Researcher: The target is the acyl-CoA thioester hydrolase YbgC: MSKMLFRWPIRVYYEDTDASGVVYHARYLFFYERARTEMLREKGYNQQYMLDKQVGFVVSRMTIDYRKPAKLDDQLVVESEIMSIRGASLTFIQRIVDCKGLVISNAECLVVCVNSSQMKPIALPKSIVAEFK

The starting nanobody, numbered sequentially, is: QVQLVESGGGLVQAGGSLRLSCAASGFSVSGSDAHWYRQAPGKEREWVAAINGPGGTIHYADSVKGRFTISRDNAKNTVYLQMNSLKPEDTAVYYCNVLAPGSPYWVEEYWGQGTQVTVSA

Folding the sequences together gives this model.
């Protein structure tokens, strides 16, 4: 069995670490978010598209498991896939792996498409549904 | 037709050796990231070794360093794990995993069905 994965590299910088010398747990949210942003960008859904269409994506729910700590100067990869598509929402399954392929964190992220001016749910653009279906 | 198949497992006495093979069909292992994992009964799947990218950068888990050797033969489209100085704690089902490059930033992930390795005391 096979599946398509999007892989986005992350380097851990000093700003990502806490007093214990490991990546602060909230920084993992940023790593996951960067990967989702770049996954959509790679398929043409960048900031200009969002402005032109008055479309926003908001996180409705996120679940994160922290399995192993990441440290300063680690080279990590965020692996992302879309598990499900519904009328107004995308569910992402993501994980962070080190350069060897060891999983250090897992995540599930529910993202809702909204009208950016009213912040009300709207149907996903048909082009996104077709691209990731 | 598209598959990843492990072989070479079996029963061996402690101190012995086995060579696992992971043969791909329907896609190429060339330039891929390839990994071996193992899972003992009642435990989580554990990463063992990697051979990554076209240059074949190699990594091992601490528990197997110096005893196991991963390799990739692009002509035979096969990844190998040579396991020497086997210990009872190496007993597990061994799985092959390949991340085959496609387009920029996208890979296709393949898993084999696994091969049983049993090391008797």
């Amino acid at each position: 069995m096979s599946k398509m994965l999007f892989r986005w590299p992350i380097r851990v910088y000093y700003e990502d670490t806490d007093a214990s010398g490991v990546v602060y747990h909230a920084r993992y949210l940023f790593f996951y978010e960067r990967a989702r942003t770049e996954m959509l960008r790679e398929k043409g859904y960048n900031q200009q598209y969002m402005l032109d269409k008055q479309v926003g994506f908001v996180v409705s729910r996120m679940t994160i498991d922290y399995r192993k700590p990441a440290k300063l100067d680690d080279q990590l990869v965020v692996e992302s896939e879309i598990m499900s598509i519904r009328g107004a929402s995308l569910t992402f399954i993501q994980r962070i792996v080190d350069c060897k392929g060891l999983v250090i964190s897992n995540a599930e992220c529910l993202v809702v498409c909204v009208n950016s001016s009213q912040m009300k749910p709207i149907a996903l653009p048909k082009s996104i549904v077709a691209e990731f279906k | 037709q598209v598959q990843l198949v492990e072989s070479g497992g079996g029963l061996v006495q402690a101190g012995g050796s086995l060579r696992l093979s992971c043969a791909a069909s329907g896609f190429s292992v060339s330039g891929s990231d390839a990994h071996w994992y193992r899972q003992a009964p009642g435990k989580e799947r554990e990463w063992v070794a990697a051979i990554n990218g076209p240059g074949g950068t190699i990594h091992y888990a601490d528990s197997v360093k110096g005893r196991f050797t991963i390799s990739r033969d692009n002509a035979k489209n096969t990844v190998y794990l040579q396991m020497n100085s086997l210990k009872p704690e190496d007993t597990a089902v061994y799985y092959c995993n390949v991340l085959a490059p496609g387009s920029p930033y996208w890979v296709e992930e393949y898993w084999g069905q696994g091969t049983q390795v049993t090391v008797s005391a």

Modeller: All structures and binding effects here are predicted, not measured.

Researcher: Would you keep a nanobody mutant with His35 to Gln and Glu108 to Phe?

Modeller: Either way; predicted binding hardly shifts, so the parent stays. Gln35 loses histidine's hydrogen bond to the target's Lys100 backbone. Phe108 still packs against target Met4 but cannot hydrogen-bond to Ser2.

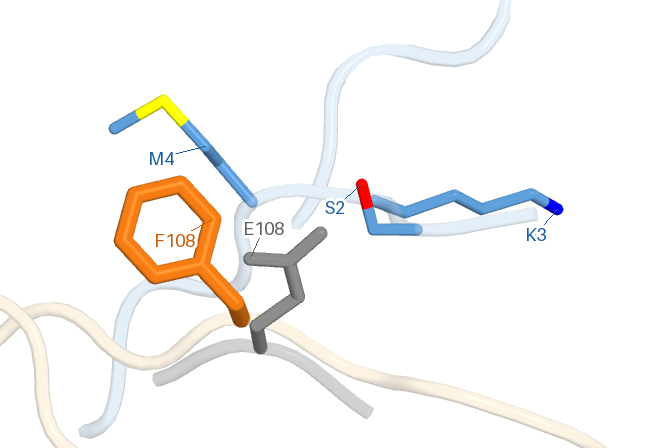
Glu108 to Phe beside target Ser2, Lys3 and Met4, with the old side chain gray, the new orange and the target blue. Throughout, dashed lines are the polar contacts of just the one model drawn; only those that persist from model to model count as bonds in the text.

Researcher: Would you expect His59 to Phe with Leu99 to Lys to destabilise the complex?

Modeller: No, it is likely stabilised, and this becomes the parent. Phe59 lies against target Lys100, as histidine did. Leu99 only grazed the target, whereas Lys99 forms a salt bridge with its Glu79, perhaps outweighing repulsion from its Arg7.

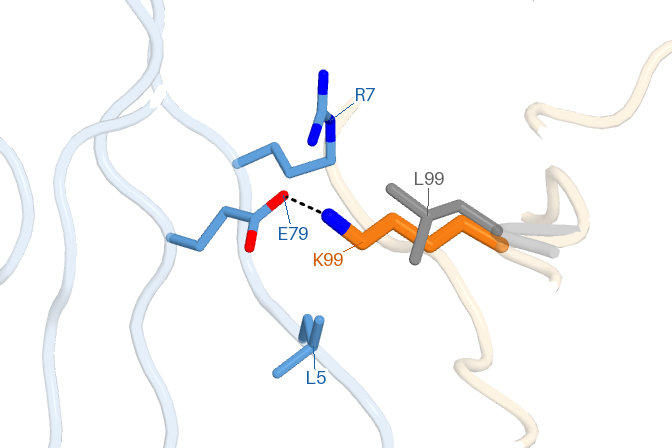
Leu99 to Lys beside target Leu5, Arg7 and Glu79.

Researcher: Do Asp33 to Thr, Phe59 to Leu and Glu108 to Ile improve or worsen binding?

Modeller: They greatly worsen predicted binding, leaving no reliable pose. Ile108 cannot keep glutamate's hydrogen bond to target Ser2, but the first mutant tolerates that loss, so the cause may lie elsewhere.

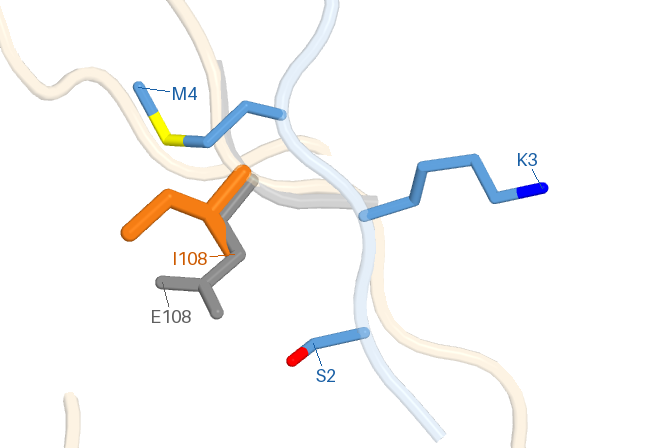
Glu108 to Ile beside target Ser2, Lys3 and Met4.

Researcher: Keep or drop Phe59 to Trp, Trp106 to Ala and Val107 to Lys?

Modeller: Drop them; predicted binding suffers badly, and the pose is uncertain. The parent's Trp106 rests against target Met4, Leu5, Phe6, Met39, Lys43 and Phe132, a largely hydrophobic surface that alanine could hardly cover. Lys107 would also bring positive charge near target Arg7.

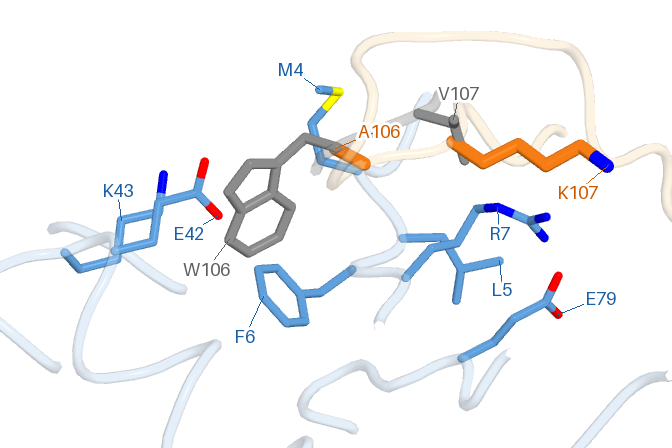
Val107 to Lys and Trp106 to Ala amid target Met4, Leu5, Phe6, Arg7, Glu42, Lys43 and Glu79.

Researcher: Would Phe59 to Leu, Val107 to Ile and Glu109 to Arg destabilise the complex?

Modeller: Yes, likely severely; no convincing arrangement emerges. The parent's Val107 and Glu109 pair backbone to backbone with target Leu5 and Lys3. Extra bulk, or arginine near that lysine, might disturb the pairing.

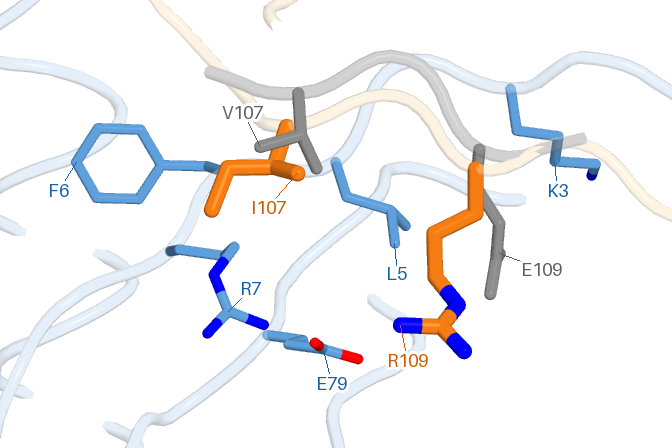
Glu109 to Arg and Val107 to Ile, laid onto the parent's pose, beside target Lys3, Leu5, Phe6, Arg7 and Glu79.

Researcher: What about Phe59 to Glu, Glu108 to Tyr and Glu109 to Ala: better or worse?

Modeller: Predicted binding is far worse. Tyr108 loses the hydrogen bond to target Ser2, yet Glu59 gains a salt bridge with target Lys100 and Ala109 keeps the backbone pairing. These contacts don't explain so large a decline.

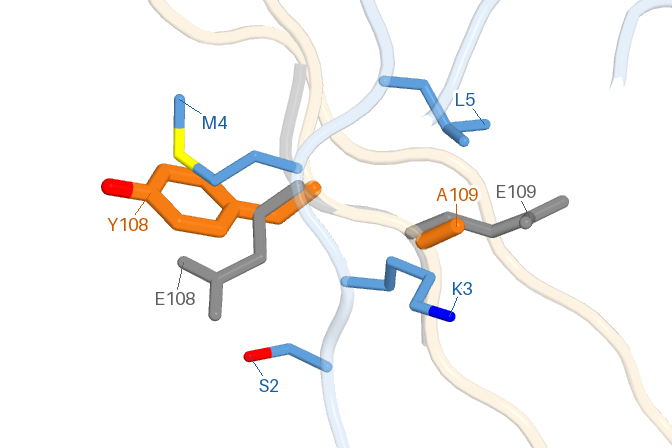
Glu109 to Ala and Glu108 to Tyr beside target Ser2, Lys3, Met4 and Leu5.

Researcher: Would you keep Glu109 to Gly with Tyr110 to Pro?

Modeller: No; modelled binding falls sharply, without a dependable pose. The parent's residues here contact target Ser2, Lys3 and Leu5. Glycine is flexible and proline lacks a backbone NH, so either might disrupt the paired strand.

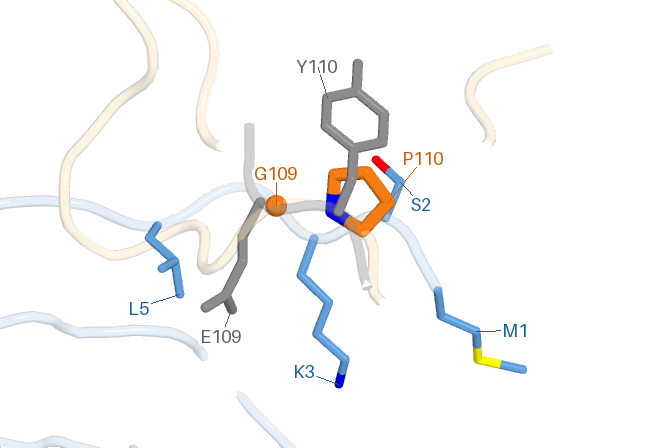
Glu109 to Gly and Tyr110 to Pro, laid onto the parent's pose, beside target Met1, Ser2, Lys3 and Leu5.

Researcher: Do you expect Asp33 to Thr, Glu108 to Asp and Glu109 to Tyr to destabilise the complex?

Modeller: Yes, likely by a lot, and the nanobody cannot be placed confidently. The mutations remove acids near target Arg7 and Lys3 and shorten the one reaching target Ser2; their effects can't be separated.

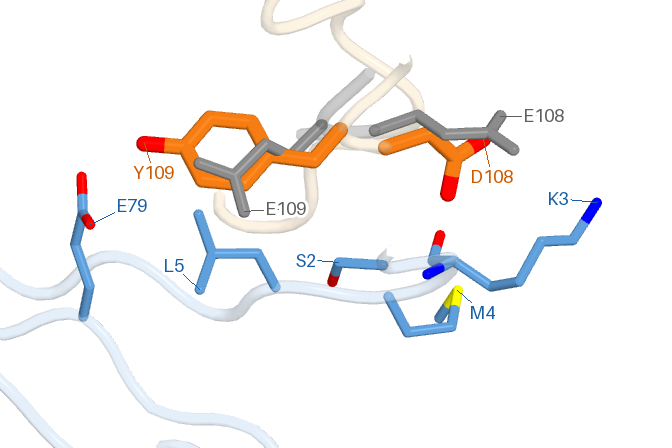
Glu109 to Tyr and Glu108 to Asp beside target Ser2, Lys3, Met4, Leu5 and Glu79.

Researcher: Can you tell me whether Ala50 to Val, Phe59 to Arg and Tyr105 to Leu improve binding?

Modeller: They worsen it greatly in the prediction, with no trustworthy pose. Leucine may cover target Phe6, Trp8 and Glu42 less well than tyrosine's ring, and Arg59 could repel target Lys100.

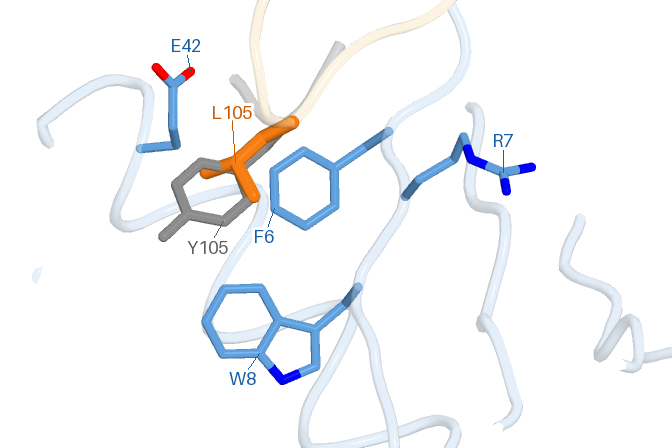
Tyr105 to Leu beside target Phe6, Arg7, Trp8 and Glu42.

Researcher: Would you keep or drop Tyr105 to Trp, Glu108 to Thr and Tyr110 to Phe?

Modeller: Keep them as the new parent; predicted binding improves. The larger Trp105 retains tyrosine's contacts and adds target Pro9. Thr108 makes little contact, while Phe110 still meets target Ser2. The nanobody's Glu109 gains a salt bridge to target Lys3, and its Trp111 a backbone hydrogen bond to target Met1. Any of these may contribute.

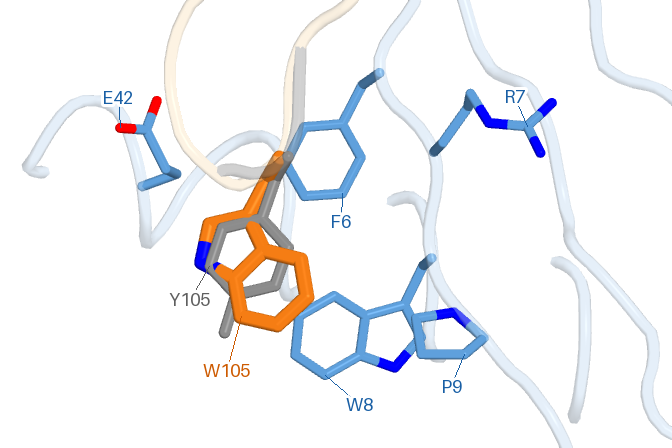
Tyr105 to Trp beside target Phe6, Arg7, Trp8, Pro9 and Glu42.

Researcher: Would Trp105 to Arg with Phe110 to Tyr destabilise the complex?

Modeller: No, stability likely stays similar, and the parent is retained. Arg105 loses target Glu42 but keeps the other packing and the backbone bond to target Arg7, suggesting a long side chain can replace the ring. Tyr110 still touches target Ser2.

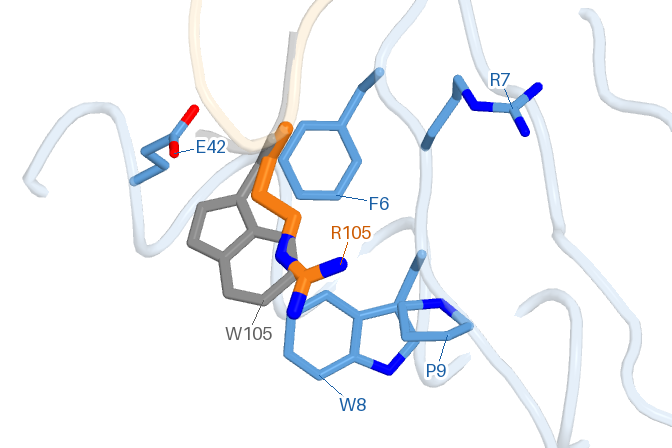
Trp105 to Arg beside target Phe6, Arg7, Trp8, Pro9 and Glu42.

Researcher: Does His35 to Tyr with Phe110 to Val improve or worsen binding?

Modeller: Neither; the prediction looks neutral, so the parent stands. Tyr35 keeps packing against target Gly101 without histidine's hydrogen bond to Lys100, and Val110 only brushes target Ser2. Both lost contacts seem dispensable.

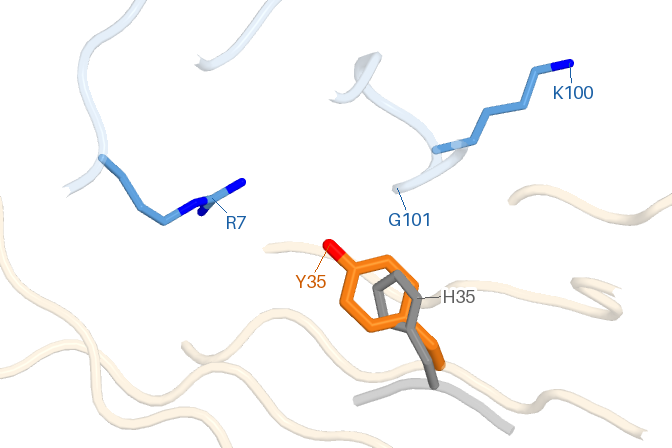
His35 to Tyr beside target Arg7, Lys100 and Gly101.

Researcher: Keep or drop Asn52 to Gly with Phe59 to Ile?

Modeller: Drop it; predicted binding suffers heavily. Gly52 loses asparagine's hydrogen bonds to the backbone of target Cys99 and Lys100. Ile59 still meets that lysine, but the nanobody's His35 loses its hold on the loop, and its Asp33 the salt bridge to target Arg7. This side of the interface seems to loosen.

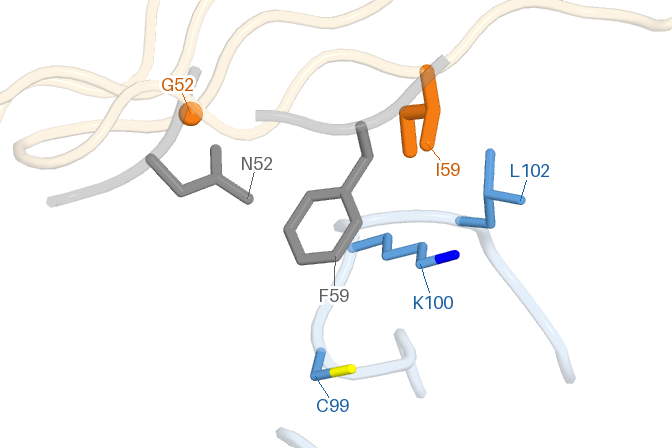
Phe59 to Ile and Asn52 to Gly beside target Cys99, Lys100 and Leu102.

Researcher: Would you expect Ala50 to Tyr, Phe59 to Val and Lys99 to Glu to destabilise the complex?

Modeller: Yes, likely drastically; no credible pose remains. Glu99 would face target Glu79 with like charge instead of a salt bridge, and Tyr50 might crowd target Lys100, which alanine only skims.

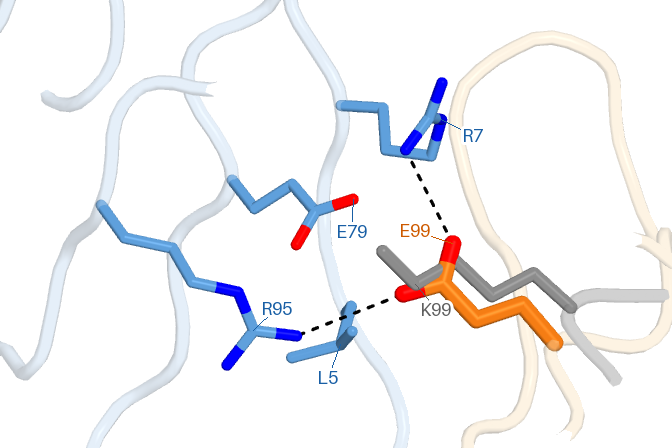
Lys99 to Glu beside target Leu5, Arg7, Glu79 and Arg95.

Researcher: Is binding better or worse with Phe59 to Ile and Val107 to Leu?

Modeller: Much worse, as predicted, and the placement is unresolved. Leucine may fit target Leu5 and Arg7 less well than compact valine, but Ile59 appears in another poor mutant too.

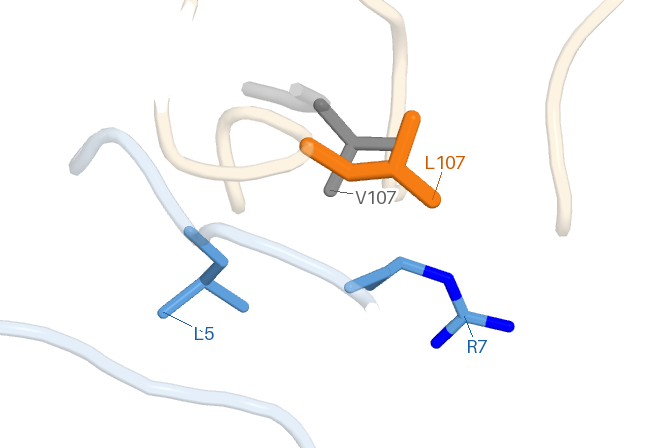
Val107 to Leu, laid onto the parent's pose, beside target Leu5 and Arg7.

Researcher: Would you keep Asn52 to Leu with Gly102 to Glu?

Modeller: Yes; predicted binding improves, making this the parent. Leu52 trades asparagine's hydrogen bonds for packing against target Lys100, whose long hydrocarbon stem suits leucine. Glu102 reaches target Met4, where glycine had no steady contact. Either could account for the gain.

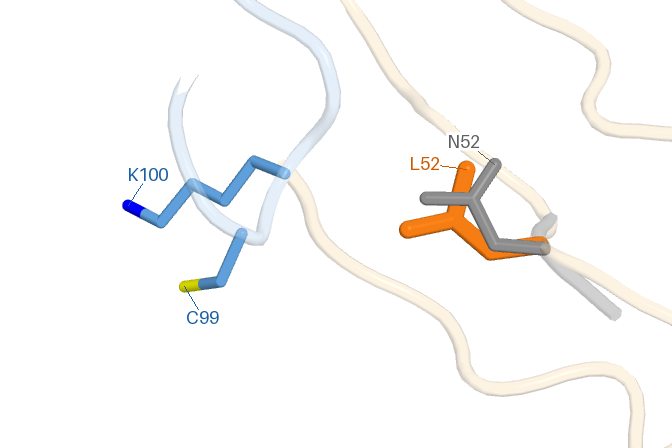
Asn52 to Leu beside target Cys99 and Lys100.

Researcher: Would Phe59 to Tyr, Glu109 to Asp and Phe110 to Asp destabilise the complex?

Modeller: Yes, likely a great deal, with no well-defined pose. The parent's Glu109 and Phe110 pack along target Ser2, Lys3 and Leu5; aspartates are shorter and generally poor strand formers, which may matter here.

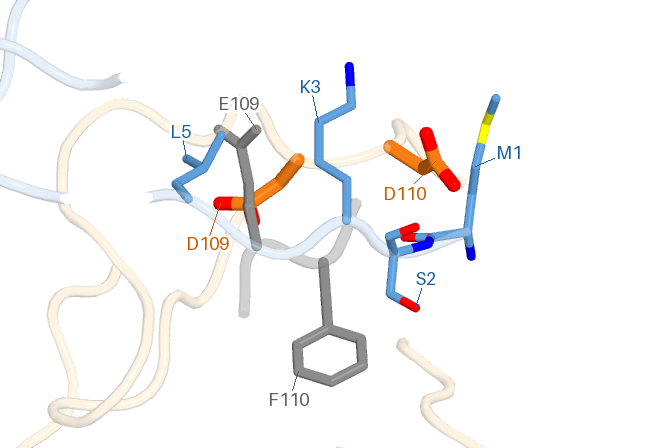
Glu109 to Asp and Phe110 to Asp, laid onto the parent's pose, beside target Met1, Ser2, Lys3 and Leu5.

Researcher: Does Ala50 to Val with Val107 to Thr improve or worsen binding?

Modeller: It worsens predicted binding, so the parent stays. The more polar Thr107 keeps the backbone bond to target Leu5 but stops packing against it. Val50 now presses on target Lys100, possibly displacing the nanobody's Leu52 and His35, which lose their contacts with it.

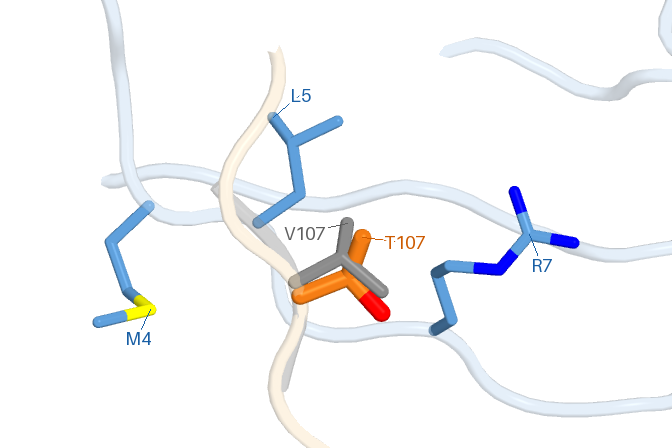
Val107 to Thr beside target Met4, Leu5 and Arg7.

Researcher: Which design is best overall?

Modeller: The one carrying Leu52, Phe59, Lys99, Glu102, Trp105, Thr108 and Phe110. It has a confident modelled interface and far better predicted binding than the start: QVQLVESGGGLVQAGGSLRLSCAASGFSVSGSDAHWYRQAPGKEREWVAAILGPGGTIFYADSVKGRFTISRDNAKNTVYLQMNSLKPEDTAVYYCNVKAPESPWWVTEFWGQGTQVTVSA

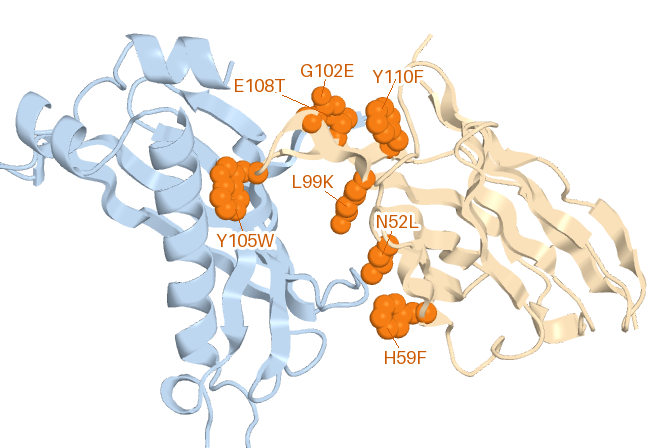
The final complex, target pale blue and nanobody pale orange, with side chains that differ from the start as orange spheres.

Researcher: What does this target want from a binder?

Modeller: The predictions favor a CDR3 strand whose residues 105, 107 and 109, followed by framework Trp111, pair with the backbone of target Arg7, Leu5, Lys3 and Met1. Along it they favor a large side chain at 105, tryptophan at 106 on the hydrophobic patch, valine at 107 and glutamate at 109. Nearby, the nanobody's Lys99 and Asp33 complement target Glu79 and Arg7, and its Glu102 meets target Met4. Around target Lys100, they favor leucine at 52, phenylalanine at 59 and a small residue at 50.

Nanobody positions 35, 108 and 110 tolerate some variety. Avoid strand-breaking residues in the paired segment, shrinking Trp106, reversing the charge at 99 or replacing Phe59, though each warning rests on mutants carrying several mutations at once.